Antibody Fv variants against an N-acetyltransferase family protein

The target is an N-acetyltransferase family protein from Serratia.

Target sequence: MSGSNALSCQVAEVDGLLVGFQALSADDALPPDTADIATFSRLSPKVRGVGSALFPATLAAAKSHGFKHINATIRADNVGGLAYYHKMGFRDYDRLPQVPLSDGTPVDRIKKRFSV
Starting binder, an antibody Fv with heavy chain H: and light chain L:, each numbered sequentially from its first residue: VH: QVQLVQSGAEVKKPGSSVKVSCKASGYDFTDHGLHWVRQAPGQGLEWIGYIIIGYKSTEYNQNFKDKATITADESTNTAYMELSSLRSEDTAFYFCARSNGNVFYWGQGTTVTVSS VL: DIQLTQSPSSLSASVGDRVTMSCKSSQSLYRSKYGKNNLAWYQQKPGKAPKLLIYWADTLESGVPSRFSGSGSGTDFTLTISSLQPEDIATYYCHQYLRRRTFGGGTKLEIK

Predicted structure:
Amino acid sequence: MSGSNALSCQVAEVDGLLVGFQALSADDALPPDTADIATFSRLSPKVRGVGSALFPATLAAAKSHGFKHINATIRADNVGGLAYYHKMGFRDYDRLPQVPLSDGTPVDRIKKRFSV
Amino acid sequence: QVQLVQSGAEVKKPGSSVKVSCKASGYDFTDHGLHWVRQAPGQGLEWIGYIIIGYKSTEYNQNFKDKATITADESTNTAYMELSSLRSEDTAFYFCARSNGNVFYWGQGTTVTVSS
Amino acid sequence: DIQLTQSPSSLSASVGDRVTMSCKSSQSLYRSKYGKNNLAWYQQKPGKAPKLLIYWADTLESGVPSRFSGSGSGTDFTLTISSLQPEDIATYYCHQYLRRRTFGGGTKLEIK
Repeated sequence: MSGSNALSCQVAEVDGLLVGFQALSADDALPPDTADIATFSRLSPKVRGVGSALFPATLAAAKSHGFKHINATIRADNVGGLAYYHKMGFRDYDRLPQVPLSDGTPVDRIKKRFSV
Repeated sequence: QVQLVQSGAEVKKPGSSVKVSCKASGYDFTDHGLHWVRQAPGQGLEWIGYIIIGYKSTEYNQNFKDKATITADESTNTAYMELSSLRSEDTAFYFCARSNGNVFYWGQGTTVTVSS
Repeated sequence: DIQLTQSPSSLSASVGDRVTMSCKSSQSLYRSKYGKNNLAWYQQKPGKAPKLLIYWADTLESGVPSRFSGSGSGTDFTLTISSLQPEDIATYYCHQYLRRRTFGGGTKLEIK
């Protein structure tokens, strides 16, 4: 997810404070024409629209690398993340049942896809 | 409740083609991948390929890339698998299965018999 | 493509026996993102669709008897039946879901 292994990492700052980032990476578990996306936004202070502001640059990076799709895998209990990717035009296509968190708690994950 | 109902048994001559249907109910058809698996008489399970319904994106086992064509019709909640240039070794039981990541919900299976 | 090799291809055991069977993968099935191996075990009885027993290599599916267990990591995996019952007559398949899908050739289990 950090700079040397990511295909793209777009960051957002407000008054010199990092408020979020959006990373694009390759993933061996995905088809070769599909990139994986991760989006982080700071909870405090909360700045609205961080992911939406970063997505045009992330999409441009996906195009420049020749990807045809972008995959997002989101915890089913992450209501904000699910809503964000839906708003950006990602559609559900599968799920991963009962993926353990670091503490062992099983949580479903939703797979969404965007066509580049 | 998830239900996958496949079309009936088929008897075909070598060199012909067959199209097996799989009608889904009990869930949102586009939210899950749809897979096809074959089992020759007395043999093991062999994954053929899958489709991401909403995007009509397919992937195939390399051994079936020139044999099978997987499609779907969202208006009827039905997936299809067409096998071309049938040979006697294509005689098998064919399952459709809805993906839930690591878990399959299986159809009842369709026998395809290829004989002269 | 990821290949799975099961052994033995068939085995015969008595009711009450501890039974083990093996699945070997041509590539590691471990996914560090989830801390789990992308391997499942299925039971199939004649004329029926496969039934899921184990997923994530060692997680027992709901409703499956506790005599079934899975173990292993990376490329080497084992299904164990701690005390064989008559209803366990079936063919057992390992299945990888890391990338695409692959099934092992199966282990046919019979009761003596």

Everything below, from structures to binding effects, is computed; no binder described here has been made or tested.

1. Think of H:T30P, H:G54S, H:Y55A and H:G101S together as a large predicted downgrade to binding. The starting design stays the current lead. In CDR-H2, the H:Y55 side chain hydrogen-bonds to the backbone of target R91 and R113 and packs against both residues. In CDR-H3, the backbone of H:G101 hydrogen-bonds to target D94 and R95. H:T30 and H:G54 make only slight contact around target R91. The model does not place the variant reliably, so its new contacts cannot be read. Alanine's lack of an aromatic ring probably hurts at H:55, but four replacements arrive together and none can be blamed alone.

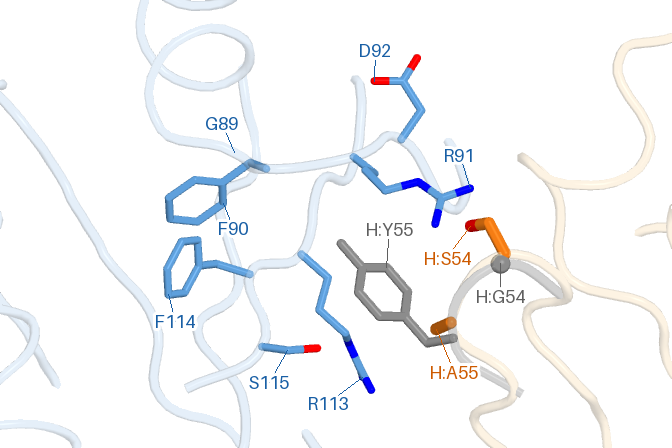
Close-up of H:Y55A and H:G54S near target R91 and R113, with the old side chains gray, the new ones orange and the target's residues blue. The close-ups each come from a single predicted structure, whose polar contacts are dashed; a bond that most other predictions lack is treated as absent in the text.

2. H:G33E with H:S57D is likely a large improvement, and this variant becomes the current lead. H:G33, in CDR-H1, pairs backbone to backbone with target Y93. H:E33 keeps that bond and adds packing on target Y93 and D94, though its negative charge sits near that of D94. In CDR-H2, H:S57 only grazes target H69 and R113, whereas H:D57 hydrogen-bonds to H69 and forms a salt bridge with R113. Nearby, H:I52 now packs on R113 too. The opposite charges of H:D57 and target R113 plausibly help, but the pair does not show which replacement matters more.

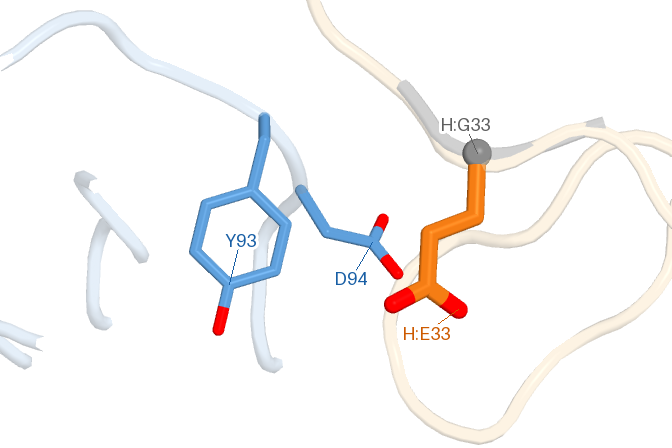
Close-up of H:G33E beside target Y93 and D94.

3. Binder with H:I52L and L:Y34I: a weaker predicted hit than the current lead, which is kept. H:L52, in CDR-H2, packs on target Y93 and R113 just as isoleucine does. In CDR-L1, L:Y34 packs on target L96, V99 and R109, while L:I34 loses L96, perhaps because it is smaller and has no ring. Elsewhere, H:D57 loses its hydrogen bond to target H69 and L:Y55 its packing on Q98. New contacts, including a salt bridge from H:D31 to target R95, do not make up the difference in the prediction.

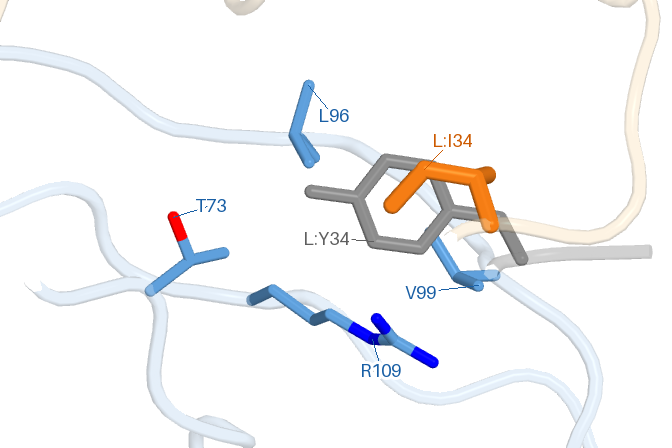
Close-up of L:Y34I near target L96, V99 and R109.

4. Think of H:G54D, H:D57F, L:R31Y and L:L98E as a large downgrade to predicted binding; the current lead stands. Before the change, the backbone of H:G54 hydrogen-bonds to target R91, H:D57 engages H69 and R113, and L:R31 in CDR-L1 forms a salt bridge with D27. L:L98, in CDR-L3, only brushes A29. The variant's interface cannot be modelled with confidence. Phenylalanine and tyrosine cannot replace the charges lost at H:57 and L:31, a likely handicap, though the four effects remain tangled.

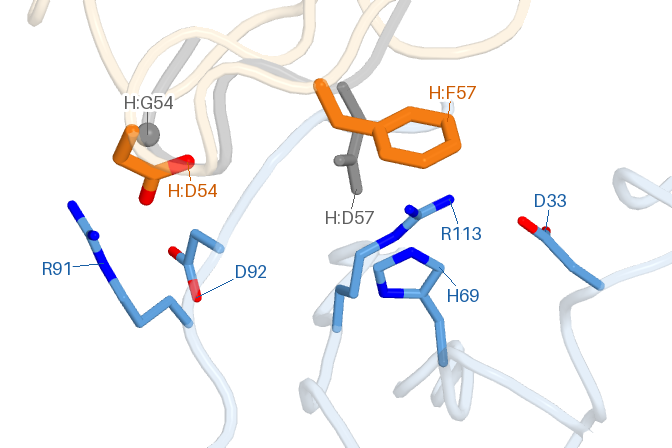
Close-up of H:D57F and H:G54D near target H69, R91 and R113.

5. H:Y55D with L:K36D is likely a severe setback, so the current lead does not change. H:Y55 holds the backbone of target R91 and R113 through its side chain and packs on R91, R113 and S115. L:K36, in CDR-L1, packs on target P100. The model offers no dependable placement for either aspartate. Losing the aromatic ring at H:55 is a reasonable suspect, but L:K36D changes at the same time.

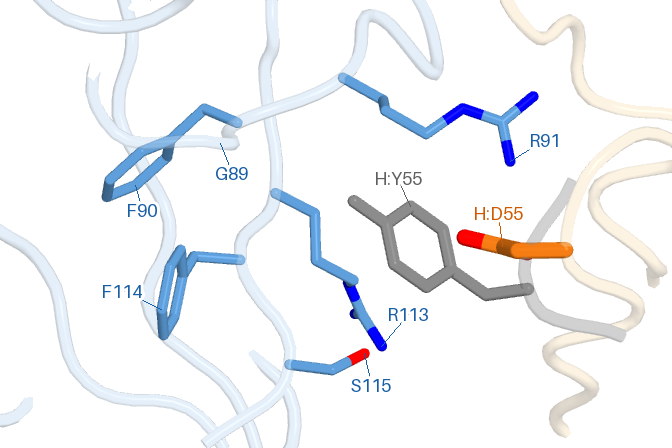
Close-up of H:Y55D near target R91, R113 and S115.

6. Binder with H:Y50F, H:N100Q, H:G101F and L:Y34F: a far weaker predicted hit than the current lead, which carries on unchanged. H:Y50 has only a faint contact with target P31, while H:N100 packs on R95. The backbone of H:G101 bonds to D94 and R95, and L:Y34 covers L96, V99 and R109. No trustworthy interface emerges for the variant. Phenylalanine is far bulkier than glycine at H:101, which may disturb this close backbone pairing, but the group does not isolate that effect.

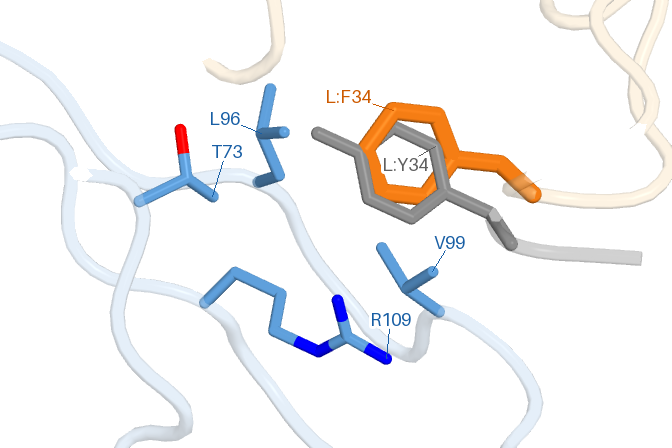
Close-up of L:Y34F near target L96, V99 and R109.

7. Think of H:G54K, H:D57A, L:Y34K and L:R99N as a large predicted downgrade to binding. The current lead remains in place. The variant alters the backbone contact of H:G54 with target R91, the H:D57 contacts with H69 and R113, and the L:Y34 packing. It also alters L:R99 in CDR-L3, which packs on target A29 and L30 and hydrogen-bonds to the backbone of L30. What replaces these contacts is unclear, as the modelled pose is unreliable. Alanine has no charge to pair with target R113, one probable cost among four.

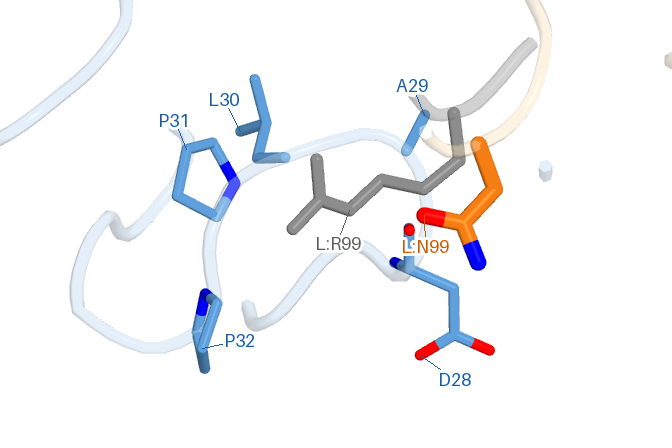
Close-up of L:R99N near target A29 and L30.

8. H:N100L with L:L98M is likely a setback, and the current lead is retained. H:N100, in CDR-H3, packs on target R95; H:L100 packs on both R95 and P97. L:M98 merely grazes A29, as leucine does. The one listed loss is the hydrogen bond from H:D57 to target H69. These contacts do not clearly explain the decline: the larger greasy side chain gains a neighbor, yet the prediction worsens.

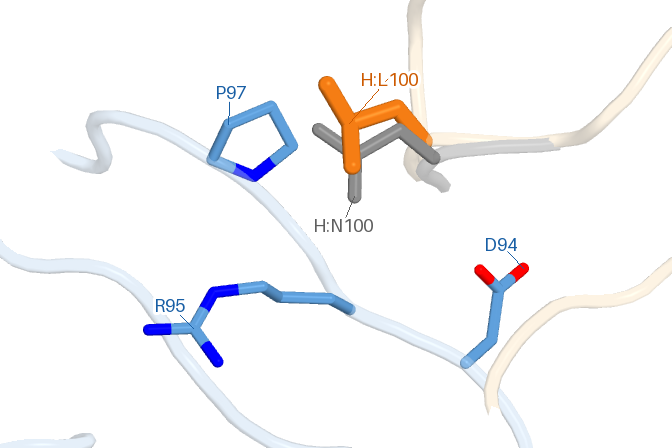
Close-up of H:N100L near target R95 and P97.

9. Binder with H:G54D and H:Y55R: a much weaker predicted hit than the current lead, which stays. H:D54 loses the backbone hydrogen bond to target R91 and only skims R91 and D92. The H:R55 side chain hydrogen-bonds to the backbone of G89 and R113 but packs only on R91, giving up R113 and S115. H:D57 gains packing on target R113 but loses its bond to H69, and L:Y55 loses Q98. Arginine can still form hydrogen bonds, so the missing aromatic ring is a plausible part of the problem.

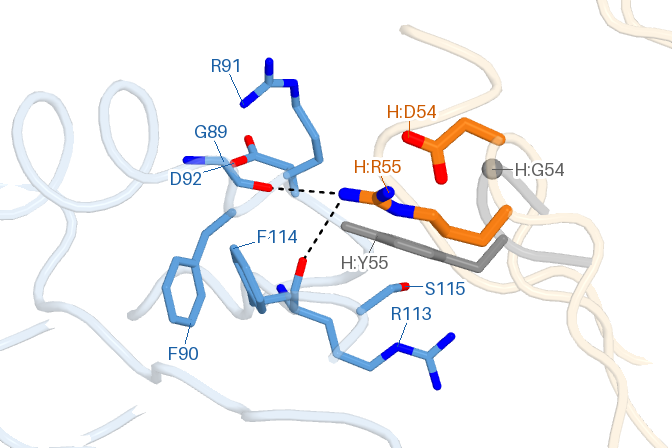
Close-up of H:Y55R and H:G54D near target G89, R91 and R113.

10. Think of H:Y50V, L:S32V, L:Y55V and L:R99Y as a large downgrade to binding, again by prediction. The current lead is untouched. H:Y50 barely meets target P31, and L:S32 has no stable target contact. L:Y55, a framework residue, packs on Q98, while L:R99 packs on A29 and L30 and bonds to the backbone of L30. The replacements have no reliably modelled contacts. Valine offers less surface than tyrosine, which may cost packing at L:55, but the result belongs to all four changes.

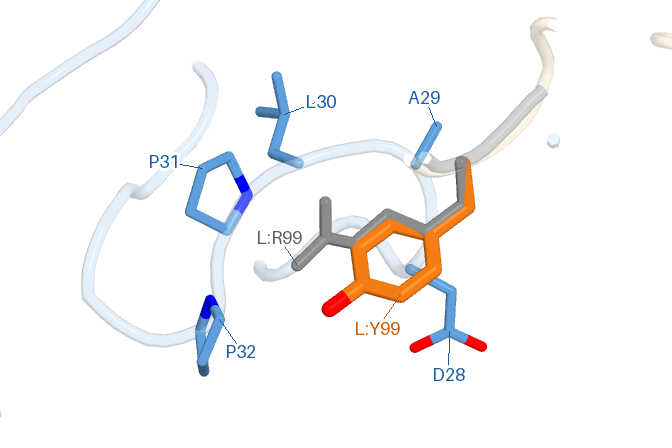
Close-up of L:R99Y near target A29 and L30.

11. H:Y50F with H:G54E is likely a major setback, leaving the current lead as it was. H:F50 loses even the faint touch on target P31. H:E54 packs on target R91, but the backbone hydrogen bond that H:G54 makes to R91 disappears. Glutamate's opposite charge might seem welcome beside arginine; its added bulk, however, may cost the backbone contact. The paired change at H:50 keeps this tentative.

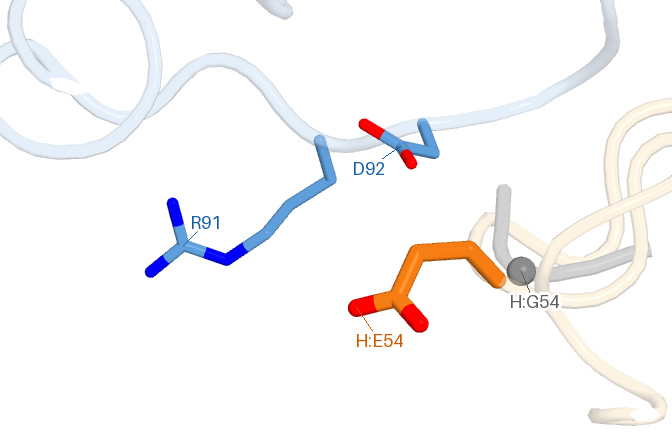
Close-up of H:G54E near target R91 and D92.

12. Binder with L:Y34F and L:R99K: a far weaker predicted hit than the current lead, which is not replaced. L:F34 still packs on target L96, V99 and R109. L:K99 instead shifts to D28, abandoning the packing on A29 and L30 and the hydrogen bond to the L30 backbone. H:Y55 also loses its bond to the backbone of target R91. Lysine keeps arginine's positive charge, so charge alone is probably not enough at L:99, although the trial does not separate the two replacements.

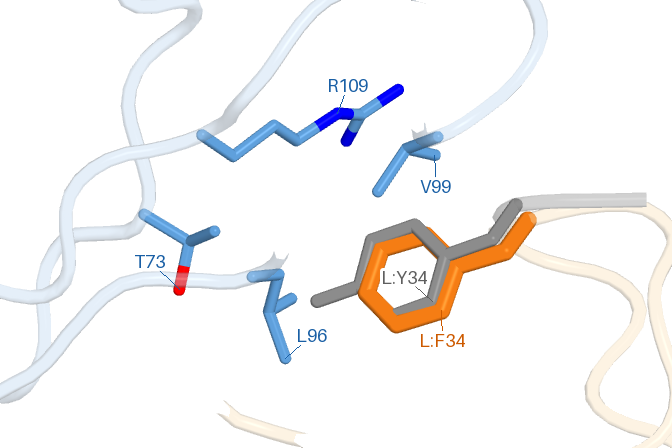
Close-up of L:Y34F near target L96, V99 and R109.

13. Think of L:K36Q and L:L98Y as a predicted upgrade to binding; the variant becomes the current lead. L:Q36 still packs on target P100. L:Y98 turns leucine's light touch on A29 into packing on D28 and A29, plus a hydrogen bond to D28. H:D31 gains a salt bridge and a backbone hydrogen bond to target R95, and L:R31 now packs on A29. Tyrosine combines a ring with a polar hydroxyl, which plausibly suits this spot, but L:K36Q may contribute too.

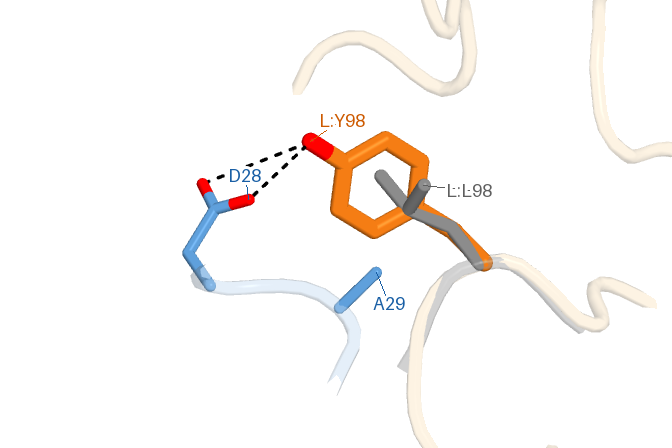
Close-up of L:L98Y near target D28 and A29.

14. H:Y55F, H:V103L, L:A57G and L:T59R together are likely an improvement, and they are carried forward in the new current lead. H:F55 keeps its packing on target R91 and R113 but loses S115 and tyrosine's hydrogen bonds to the backbone. H:L103 drops a faint contact with P97, and L:57, in CDR-L2, touches nothing steadily before or after. L:R59, also in CDR-L2, newly packs on target P100, while H:E33 no longer packs on Y93. The longer arginine side chain may help, but the gain cannot be assigned to one replacement.

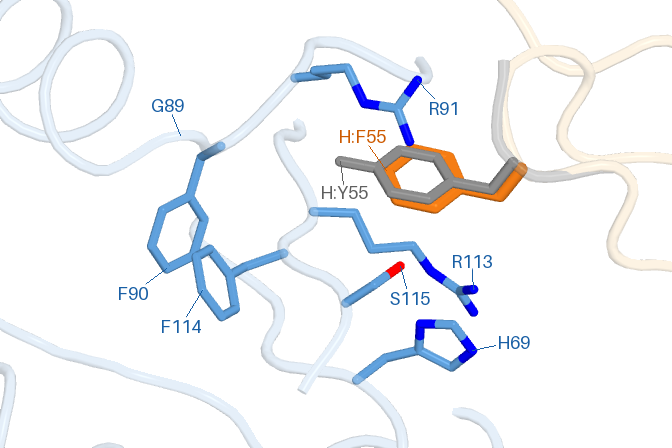
Close-up of H:Y55F near target R91, R113 and S115.

15. Binder with H:S99R and L:Q36W: a far weaker predicted hit than the current lead, which is kept. H:S99, in CDR-H3, hydrogen-bonds to target D94; H:R99 packs on D94 and forms a salt bridge with it. L:W36 trades P100 for L96 and V99. Yet H:D31 loses its backbone pairing with D94 and both its contacts with R95. Arginine's size may disturb this crowded region despite its favorable charge, though tryptophan could also be responsible.

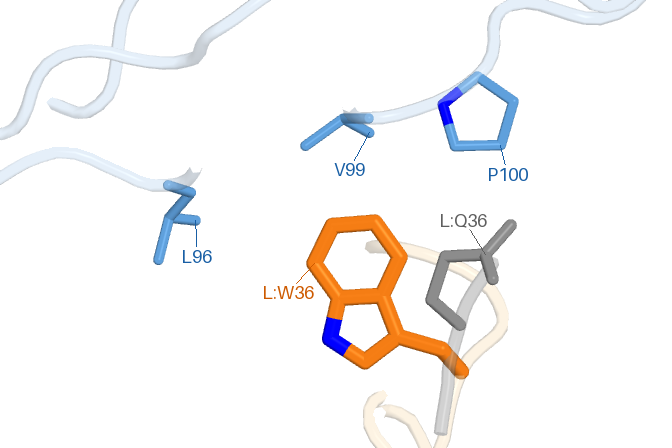
Close-up of L:Q36W near target L96, V99 and P100.

16. Think of H:E33Q, H:G54I, H:D57L and L:Y34D as a large downgrade to predicted binding, with no change of lead. H:Q33 keeps the backbone bond to target Y93 and adds a hydrogen bond to D94. H:I54 packs on R91 but loses the backbone bond there. H:L57 packs on H69 in place of the salt bridge with R113, and L:D34 gains a salt bridge with R109 while losing L96 and V99. H:D31 also loses its contacts with R95. Leucine's lack of charge opposite R113 is one likely cost among several.

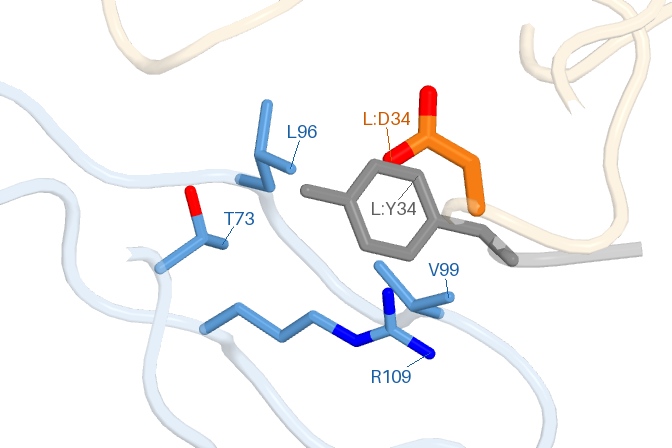
Close-up of L:Y34D near target L96, V99 and R109.

17. H:E33D with L:R99S is likely a severe setback, and the current lead stands. H:D33 remains close to the like charge of target D94 but loses the packing there and the backbone bond to Y93. L:S99 only brushes D28, giving up A29 and L30. The backbone bonds from H:D31 to R95 and from H:G54 to R91 also vanish, as does H:E59's packing on P31. Both replacements are shorter, which probably reduces their reach, but their effects are not separated.

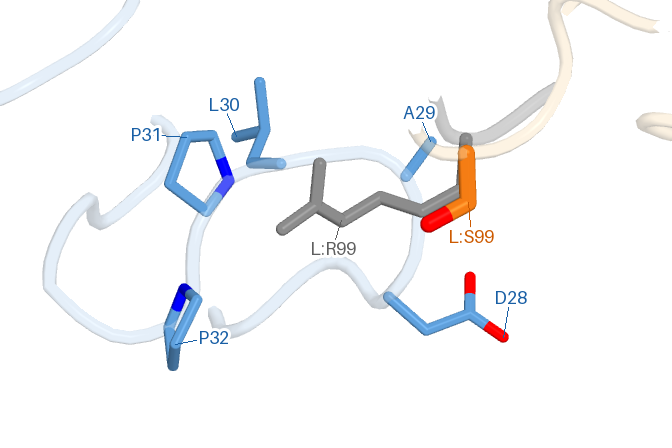
Close-up of L:R99S near target A29 and L30.

The overall best design is the variant from trial 14, predicted to bind far better than the starting design.

Final binder sequence: VH: QVQLVQSGAEVKKPGSSVKVSCKASGYDFTDHELHWVRQAPGQGLEWIGYIIIGFKDTEYNQNFKDKATITADESTNTAYMELSSLRSEDTAFYFCARSNGNLFYWGQGTTVTVSS VL: DIQLTQSPSSLSASVGDRVTMSCKSSQSLYRSKYGQNNLAWYQQKPGKAPKLLIYWGDRLESGVPSRFSGSGSGTDFTLTISSLQPEDIATYYCHQYYRRRTFGGGTKLEIK

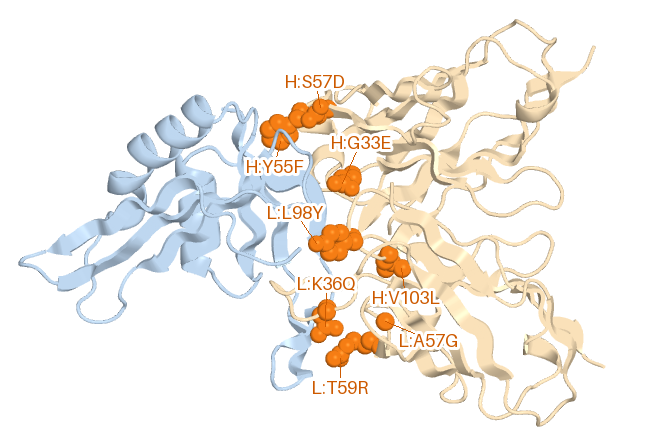
The whole final complex, with the target pale blue, the binder pale orange and the side chains that differ from the start shown as orange spheres.

What this target wants from a binder

The predictions favor an aromatic residue at H:55, against target R91 and R113: phenylalanine appears in an improved variant, while alanine, aspartate and arginine appear only in much weaker ones. They favor aspartate at H:57, facing R113, over the uncharged side chains tried there. Glutamate at H:33 also looks worth keeping, despite its closeness to target D94; neither glutamine nor the shorter aspartate appears in a successful variant.

On the light chain, tyrosine at L:98 suits target D28 and A29, and arginine at L:99 suits A29 and L30. Tyrosine is the safest choice at L:34, beside L96, V99 and R109. Glutamine at L:36 and arginine at L:59 both pack on P100 in the best design.

The predictions advise against filling the glycine positions H:54 and H:101, where every replacement tried falls in a much weaker variant, and against a bulky arginine at H:99. A new salt bridge or more packing does not guarantee a gain if neighboring contacts are lost. All these lessons remain provisional, because every trial changes at least two residues at once.